# Mutating an antibody against a Crinkler effector N-terminal domain

The target was a Crinkler effector protein N-terminal domain-containing protein from *Rhizophagus irregularis*, possibly represented by only one domain.

Target sequence: MPPKKAPIYCLVNGDPENSVFGIKYDKNTTVDELKEIIYTKKKNAFADIDYPDLTLYKVNINLNTDNPQRTALTTPNATIVGDFGGQVLRPMDNIEEKFPTPANGHIHVIVDVPAVPATIGK

Starting antibody Fv: VH: DVKLVESGGGLVKLGGSLKLSCAASGFTISSKQISWVRQTPEKRLELVAVILGRNGDTYYPDTVKGRFTISRDNAQNTLYLQMSSLKSEDTALYYCARKYIKNGQLKAYWGQGTTLTVSS VL: DVVMTQTPLSLPVSLGDQASISCRSSQSLLNSRGQNNLHWYLQKPGQSPKLLIYKASYRASGVPDRFSGSGSGTDFTLKISRVEAEDLGVYFCSQTFQLPYTFGGGTKLEIK

This is the structural model for those sequences.
């Protein structure tokens, strides 16, 4: 029997690493569908957000070792592209094609949430 | 401009049912987070329902869970609240409300509300 | 549920006075991204609530700079530096940290 597909492990940007969560998907799942699944699974995180406005980044952060990307998870002002090597996922992208062999013990997706920048409204 | 207009309120007996409508304009309601919030005669504000995504995922506080159902009609751009097994504590002014971040700012829109009175 | 406690329940003032309203939550509203999920609304008589301050300290569009919000975690304050007649009404704090979203009991700002 072929092995069951490993989940995609996701983290909302800025959350601690113990808040990593797994999402099951199938051969037809798109990034747009993954956004909605994440949104409903973590609904407290998205009180002021519509799910299509989430941006998902492909990453490969190893939680099995100490390393600079793992350390950056607790670093203020870490950037998804610069510190995590994130590559934006487009809504029509297929999850199985983007993550053919997701590594166990890694974060595969960082969820970027629209925010109020510190300089607006004060 | 975002606009929300509630309708369908009225007088209903204990245990009765009523369906409220919220007509939206200036945005499409599909995939959007939209809520029903009520204001009691004592002027307290309470969330009663949220619709979250395209697939109709919803949230209800325990006070109305199992009695109220939020839904929407994307073709008519209209949100609904179906209420059943009505209790006297459901007497309130019912608003639909939407809050979201645009251009780094939080925007919030409330309708004018529609009144439900539950009588014995 | 997160309980929101506002004080005072009624705040009589003279026009031109400073006013201060407190809101306390039963748990921290500060998320891991450093945002306080606390908002202030003003409801004038016969009107729906209107957003005044969001994320504890940011003024909504069109809100005069005499309104300011401060605080973090569980303790929040709304200040009005010089009360004007159009500021009268009921002020509510609201949390969106977790479902169900909850509101304070309101503070009526009125002329003494």

The site comprised a helical face from Glu36 to Ala45, an acidic loop from Ala47 to Asp50, the adjoining Tyr51 and Pro52, and flanking segments around Asp15 and Val116. Numbering is sequential along each chain. Antibody residues are marked heavy or light, and unmarked residues belong to the target. All structures and binding outcomes were computed, not measured.

## Heavy Leu52→Val / light Tyr58→Gln / light Thr96→Phe / light Phe97→Tyr

This variant came out far behind the starting design in the prediction. Heavy Leu52 had rested against Tyr39 and Lys43, and light Tyr58 along the tail from Val116 onward. The antibody now sat differently, with heavy Val52 at Pro91, light Tyr97 at Asp26, and light Gln58 and Phe96 without stable partners. Lost packing may have released the original pose.

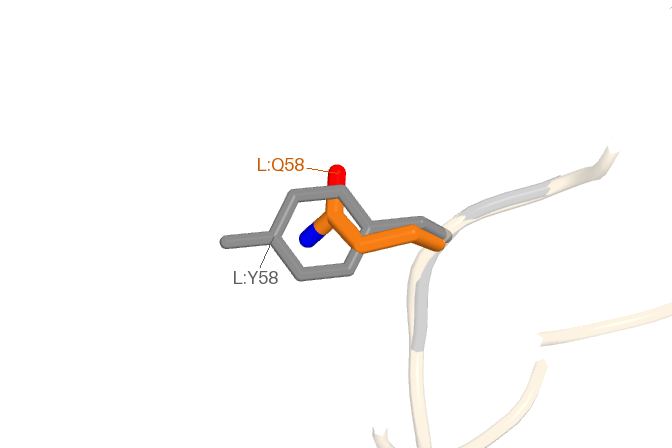
Light Tyr58→Gln, with the old binder laid onto the new pose and the old side chain gray, the new orange and target residues blue, though none is near enough to appear. Each close-up shows one of several predicted models, with close polar atoms joined by dashes; a bond that most other predictions lack is treated as absent in the text.

## Heavy Ser31→Thr / heavy Asn55→Arg / light Leu99→Tyr

The calculation strongly disfavored this combination and found no reliable complex. The original residues had touched Tyr51 and Pro52, Glu36, and Lys43 and Asn44, respectively. Each replacement was larger, but no individual cause could be identified.

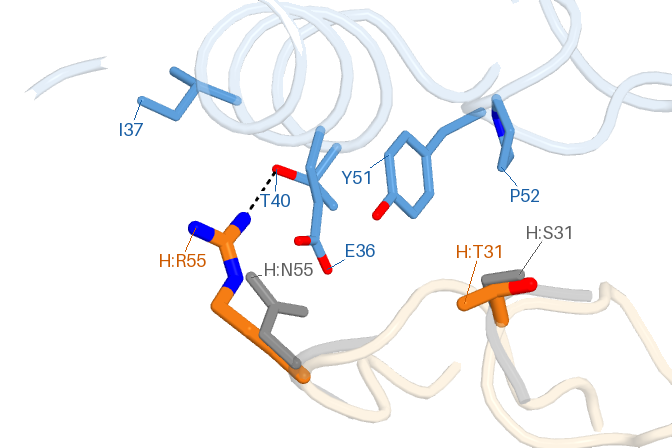
Heavy Asn55→Arg and Ser31→Thr, with Glu36, Ile37, Thr40, Tyr51 and Pro52.

## Heavy Gln33→Met / heavy Ile101→Asp / heavy Leu106→Val / light Leu99→Asp

These mutations were predicted to be severely damaging, again leaving the pose uncertain. Methionine could not reproduce the side-chain hydrogen bond from heavy Gln33 to Tyr39. Heavy Ile101 and Leu106 had lain against Ile49 and Asp48, where added negative charge was plausibly repelled.

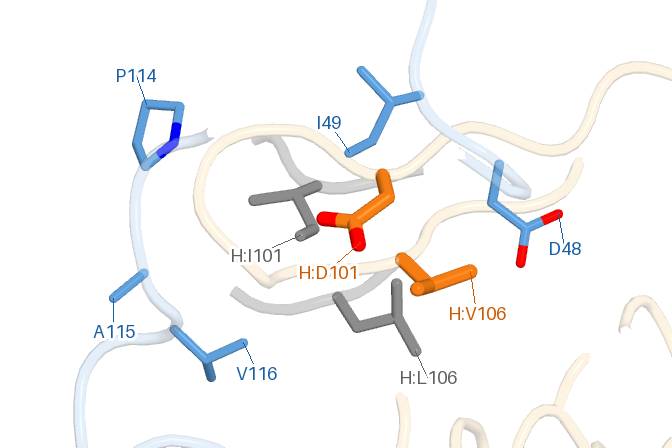
Heavy Ile101→Asp and Leu106→Val, with Asp48, Ile49 and Pro114 to Val116.

## Light Arg33→Lys / light Arg59→Phe

The pair fell behind in the prediction. Light Arg33 in CDR-L1 had formed a salt bridge with Asp15 and a hydrogen bond to the Ala45 backbone, whereas lysine bonded only to the Asn13 backbone. Light Phe59 lost the backbone pairing with Gly121. Either loss could have contributed.

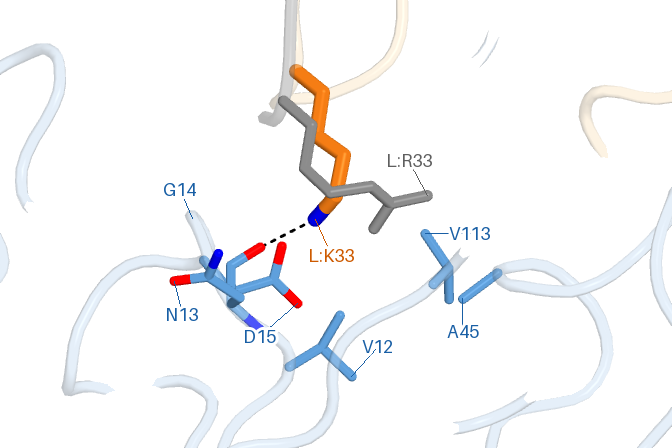
Light Arg33→Lys, with Val12 to Asp15, Ala45 and Val113.

## Heavy Ile101→Val / light Tyr101→Ile

This variant was disfavored by the calculation. Heavy Val101 in CDR-H3 still touched Ile49 but no longer paired with the Asp48 backbone, and light Ile101 lost the tyrosine's contact with Ala47. New hydrogen bonds to Asp48 from light His39 and Thr96 apparently did not compensate.

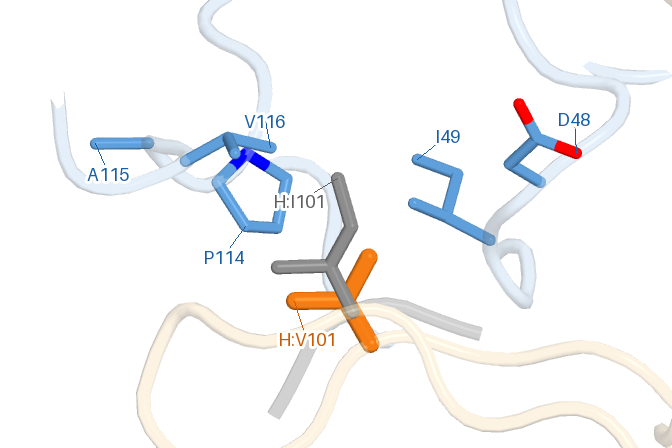
Heavy Ile101→Val, with Asp48, Ile49 and Pro114 to Val116.

## Heavy Leu52→Tyr / heavy Arg54→Thr

The prediction placed this CDR-H2 variant far behind, without a dependable pose. Heavy Arg54 had formed salt bridges with Asp32 and Glu36 and leaned on Tyr51, a role for which threonine lacked the charge and reach. Heavy Tyr52 may also have crowded Tyr39 and Lys43.

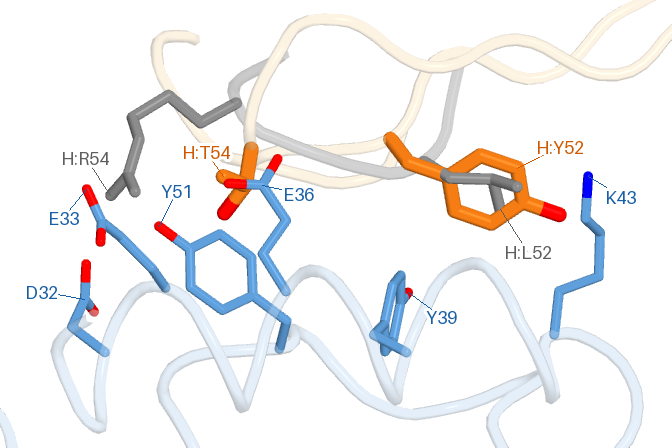
Heavy Arg54→Thr and Leu52→Tyr, laid onto the earlier pose, with Asp32, Glu36, Tyr39, Lys43 and Tyr51.

## Heavy Gln33→Arg / light Phe97→Ile

These mutations were predicted to be tolerated, with no clear gain, and were not kept. Heavy Arg33 in CDR-H1 preserved the bonds to Tyr39 and Asp50 and reached the backbones of Lys43 and Phe46. Light Ile97, like phenylalanine, only grazed Asn44. Losses elsewhere, including the bond from light Arg33 to Ala45, may have offset the additions.

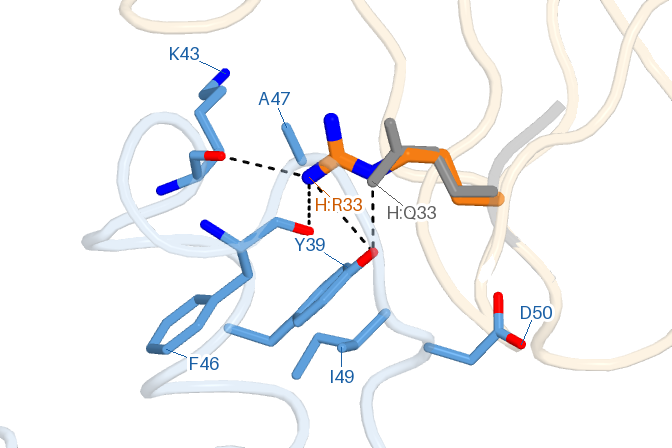
Heavy Gln33→Arg, with Tyr39, Lys43, Phe46, Ala47 and Asp50.

## Heavy Lys99→Leu / light Tyr101→Lys

The calculation heavily disfavored this pair. Heavy Leu99 still lay against Asp48 but could not form the lysine's salt bridge, and light Lys101 lost touch with Ala47. Leaving the carboxylate beside a nonpolar group was a likely cost.

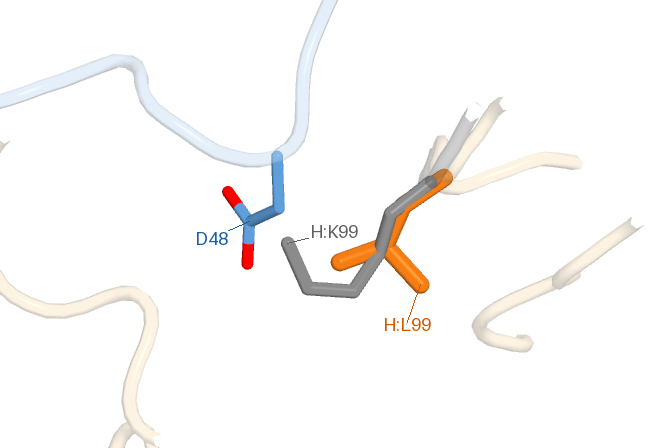
Heavy Lys99→Leu, with Asp48.

## Heavy Leu106→Pro / light Tyr58→Phe

This variant came out behind in the prediction. The pose changed, separating heavy residue 106 from Asp48 and light residue 58 from the tail. Proline may have distorted CDR-H3, although the missing tyrosine hydroxyl could also have mattered.

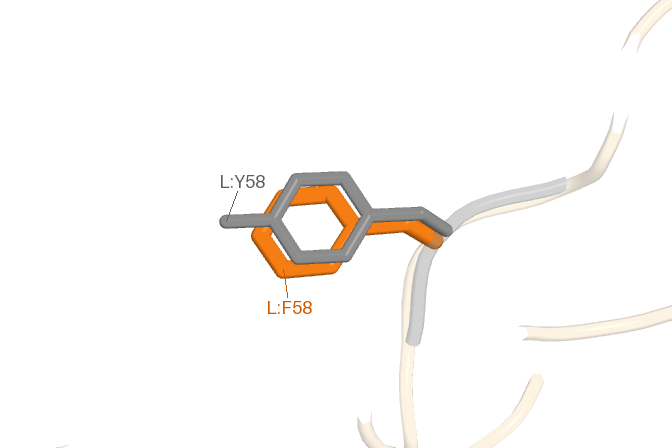
Light Tyr58→Phe, with the old binder laid onto the new pose and no target residue within drawing range.

## Heavy Asn55→Arg / heavy Gly104→Tyr / light Leu99→Tyr

This combination was predicted to be advantageous and replaced the starting design as the best so far. Heavy Arg55 took over the Glu36 salt bridge from heavy Arg54, lay against Ile37 and hydrogen-bonded to Thr40. Heavy Tyr104 met Ala115, which glycine had scarcely reached, while light Tyr99 retained the contacts with Lys43 and Asn44.

Heavy Arg55 and light Tyr99 had fared poorly alongside heavy Thr31, suggesting that the threonine was harmful or that heavy Tyr104 supplied necessary support.

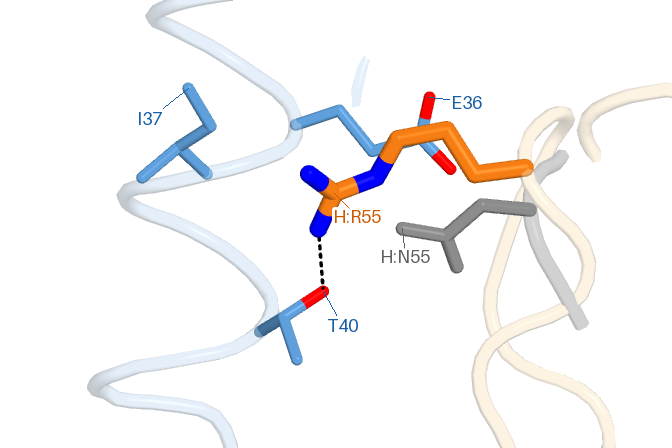
Heavy Asn55→Arg, with Glu36, Ile37 and Thr40.

## Heavy Gly53→Asn / light Thr96→Ser

The calculation favored these mutations, and both were carried forward. Where glycine had offered little, heavy Asn53 fitted against Glu36 and Tyr51 and hydrogen-bonded to Thr40 and the Glu36 backbone. An unfavorable approach of heavy Asp57 to Glu36 also disappeared. Light Ser96 remained marginal, so the asparagine seemed the likelier contributor.

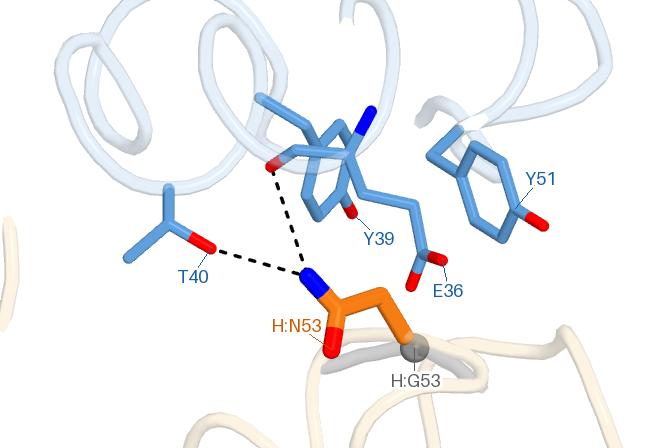
Heavy Gly53→Asn, with Glu36, Tyr39, Thr40 and Tyr51.

## Heavy Gln33→Arg / heavy Tyr100→Asn / light Tyr58→Phe / light Tyr99→Leu

In the prediction, this variant trailed the best design so far. Light Phe58 lost the hydrogen bond to the Ala118 backbone, and light Leu99 covered Asn44 less well. Heavy Arg33 exchanged a bond to the Ala47 backbone for one to the Lys43 backbone, while heavy Asn100 stayed peripheral. Removing the light-chain tyrosines offered a plausible explanation.

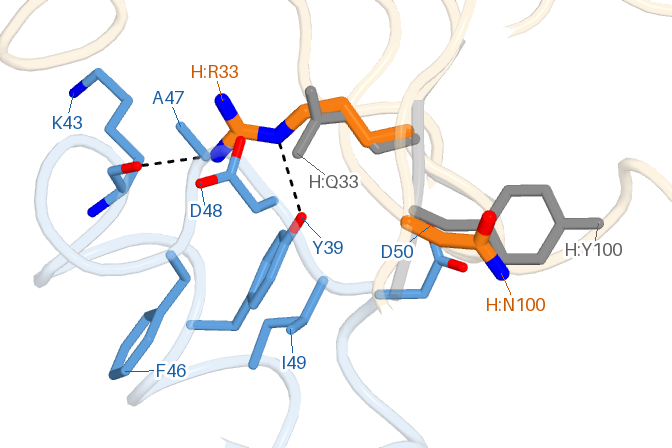
Heavy Gln33→Arg and Tyr100→Asn, with Tyr39, Lys43 and Phe46 to Asp50.

## Heavy Gln33→Asp / heavy Tyr104→Trp / light Arg33→Gln / light Tyr58→Phe

This set was predicted to be highly damaging, and no trustworthy pose emerged. Heavy Gln33 had bonded to Tyr39, Ala47 and Asp50, so aspartate would have brought negative charge to the acidic loop. The other mutations altered residues facing Val113 to Ala118 and could have shared responsibility.

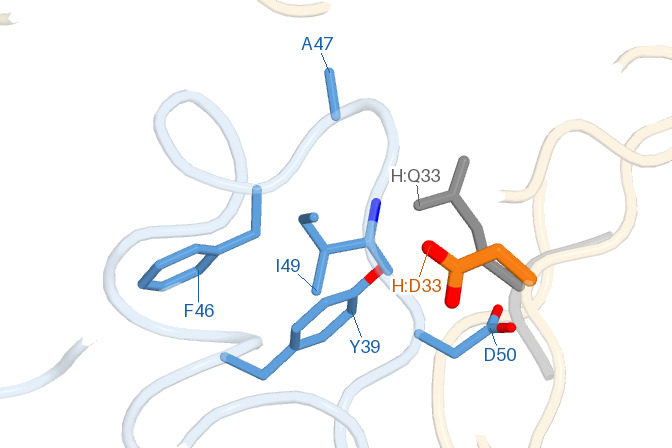
Heavy Gln33→Asp, laid onto the earlier pose, with Tyr39, Phe46, Ala47, Ile49 and Asp50.

## Heavy Leu52→Ile / heavy Leu106→Met

These conservative mutations were disfavored by the calculation. Heavy Ile52 kept Tyr39 and added Thr40, heavy Met106 stayed against Asp48, and light Ser96 gained a bond to Asp48. The contacts did not explain the decline.

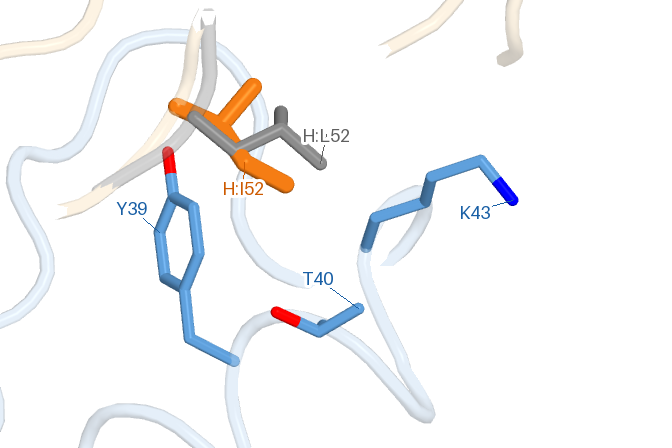
Heavy Leu52→Ile, with Tyr39, Thr40 and Lys43.

## Heavy Gln33→Arg / heavy Ile34→Met / heavy Lys99→Arg / light Tyr101→Asn

This variant came out ahead in the prediction and became the best design so far. Heavy Arg99 kept the Asp48 salt bridge and added a hydrogen bond to the Ala47 backbone, a partner that light Asn101 relinquished. Heavy Arg33 rested on Ala47 and retained the bonds to Ala47 and Asp50, but not Tyr39. Light Ser96 bonded to Asp48, and heavy Met34 made no lasting contact.

Guanidinium groups suit a loop rich in carboxylates and carbonyls. However, heavy Arg33 had brought no gain in earlier combinations, so any benefit probably depended on its neighbors.

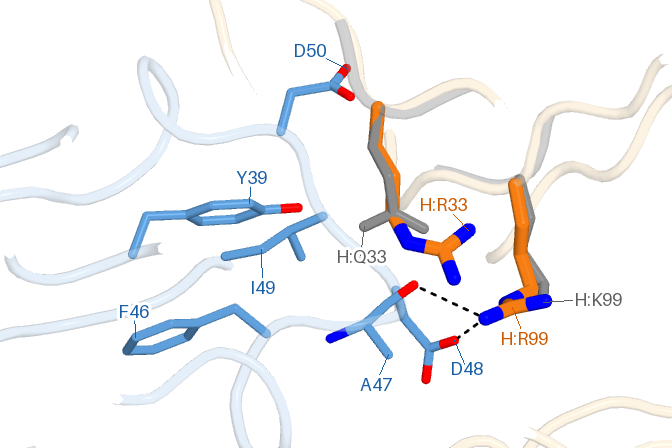
Heavy Gln33→Arg and Lys99→Arg, with Tyr39 and Phe46 to Asp50.

## Heavy Ser31→Asn / light Ser96→Tyr / light Tyr99→Trp

These mutations were predicted to be damaging. In CDR-L3, light Tyr96 traded the Asp48 hydrogen bond for contact with Ala47, and light Trp99 retained only Lys43. Heavy Asn31 still touched Pro52. Heavy Arg33 and Arg99 lost their bonds to the Ala47 backbone, suggesting that the larger rings disturbed this network.

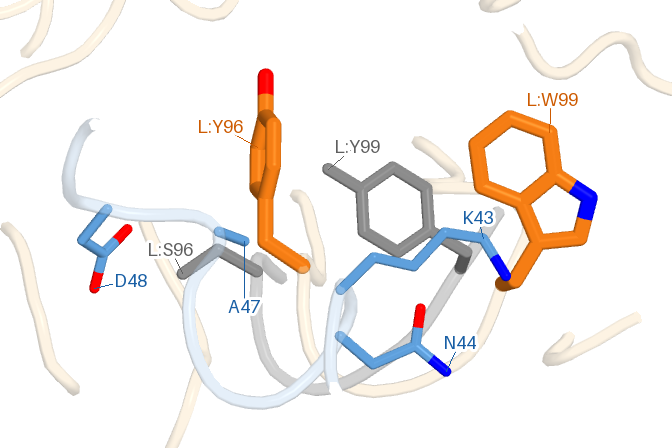
Light Tyr99→Trp and Ser96→Tyr, with Lys43, Asn44, Ala47 and Asp48.

## The final design and the target's preferences

The best design overall carried heavy Gln33→Arg / Ile34→Met / Gly53→Asn / Asn55→Arg / Lys99→Arg / Gly104→Tyr and light Thr96→Ser / Leu99→Tyr / Tyr101→Asn. It came out far ahead of the start in the prediction, with a confidently modelled interface.

Final sequence: VH: DVKLVESGGGLVKLGGSLKLSCAASGFTISSKRMSWVRQTPEKRLELVAVILNRRGDTYYPDTVKGRFTISRDNAQNTLYLQMSSLKSEDTALYYCARRYIKNYQLKAYWGQGTTLTVSS VL: DVVMTQTPLSLPVSLGDQASISCRSSQSLLNSRGQNNLHWYLQKPGQSPKLLIYKASYRASGVPDRFSGSGSGTDFTLKISRVEAEDLGVYFCSQSFQYPNTFGGGTKLEIK

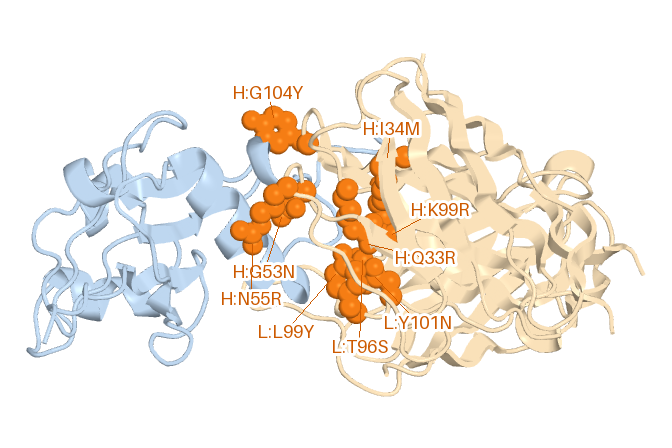
The whole final complex, with the target pale blue, the binder pale orange and mutated side chains as orange spheres.

The predictions favored positive charge and hydrogen-bond donors around Ala47 to Asp50, supplied by heavy Arg33, Arg98 and Arg99 and light Lys55 and Ser96, with heavy Ile101 pairing along the backbone. At the helix, they favored heavy Leu52 against Tyr39 and polar side chains that also pack, namely heavy Asn53, Arg54 and Arg55, around Glu36, Thr40 and Tyr51. Tyrosines suited the flanks, with light Tyr99 over Lys43 and Asn44, and heavy Tyr104 and light Tyr58 along Ala115 to Ala118.

The calculations argued against new acidic residues near the loop, loss of the charge at heavy 99, large rings at light 96, and replacement of heavy Leu52, heavy Leu106 or light Tyr58. Because every variant combined mutations, these preferences remained inferences about individual positions.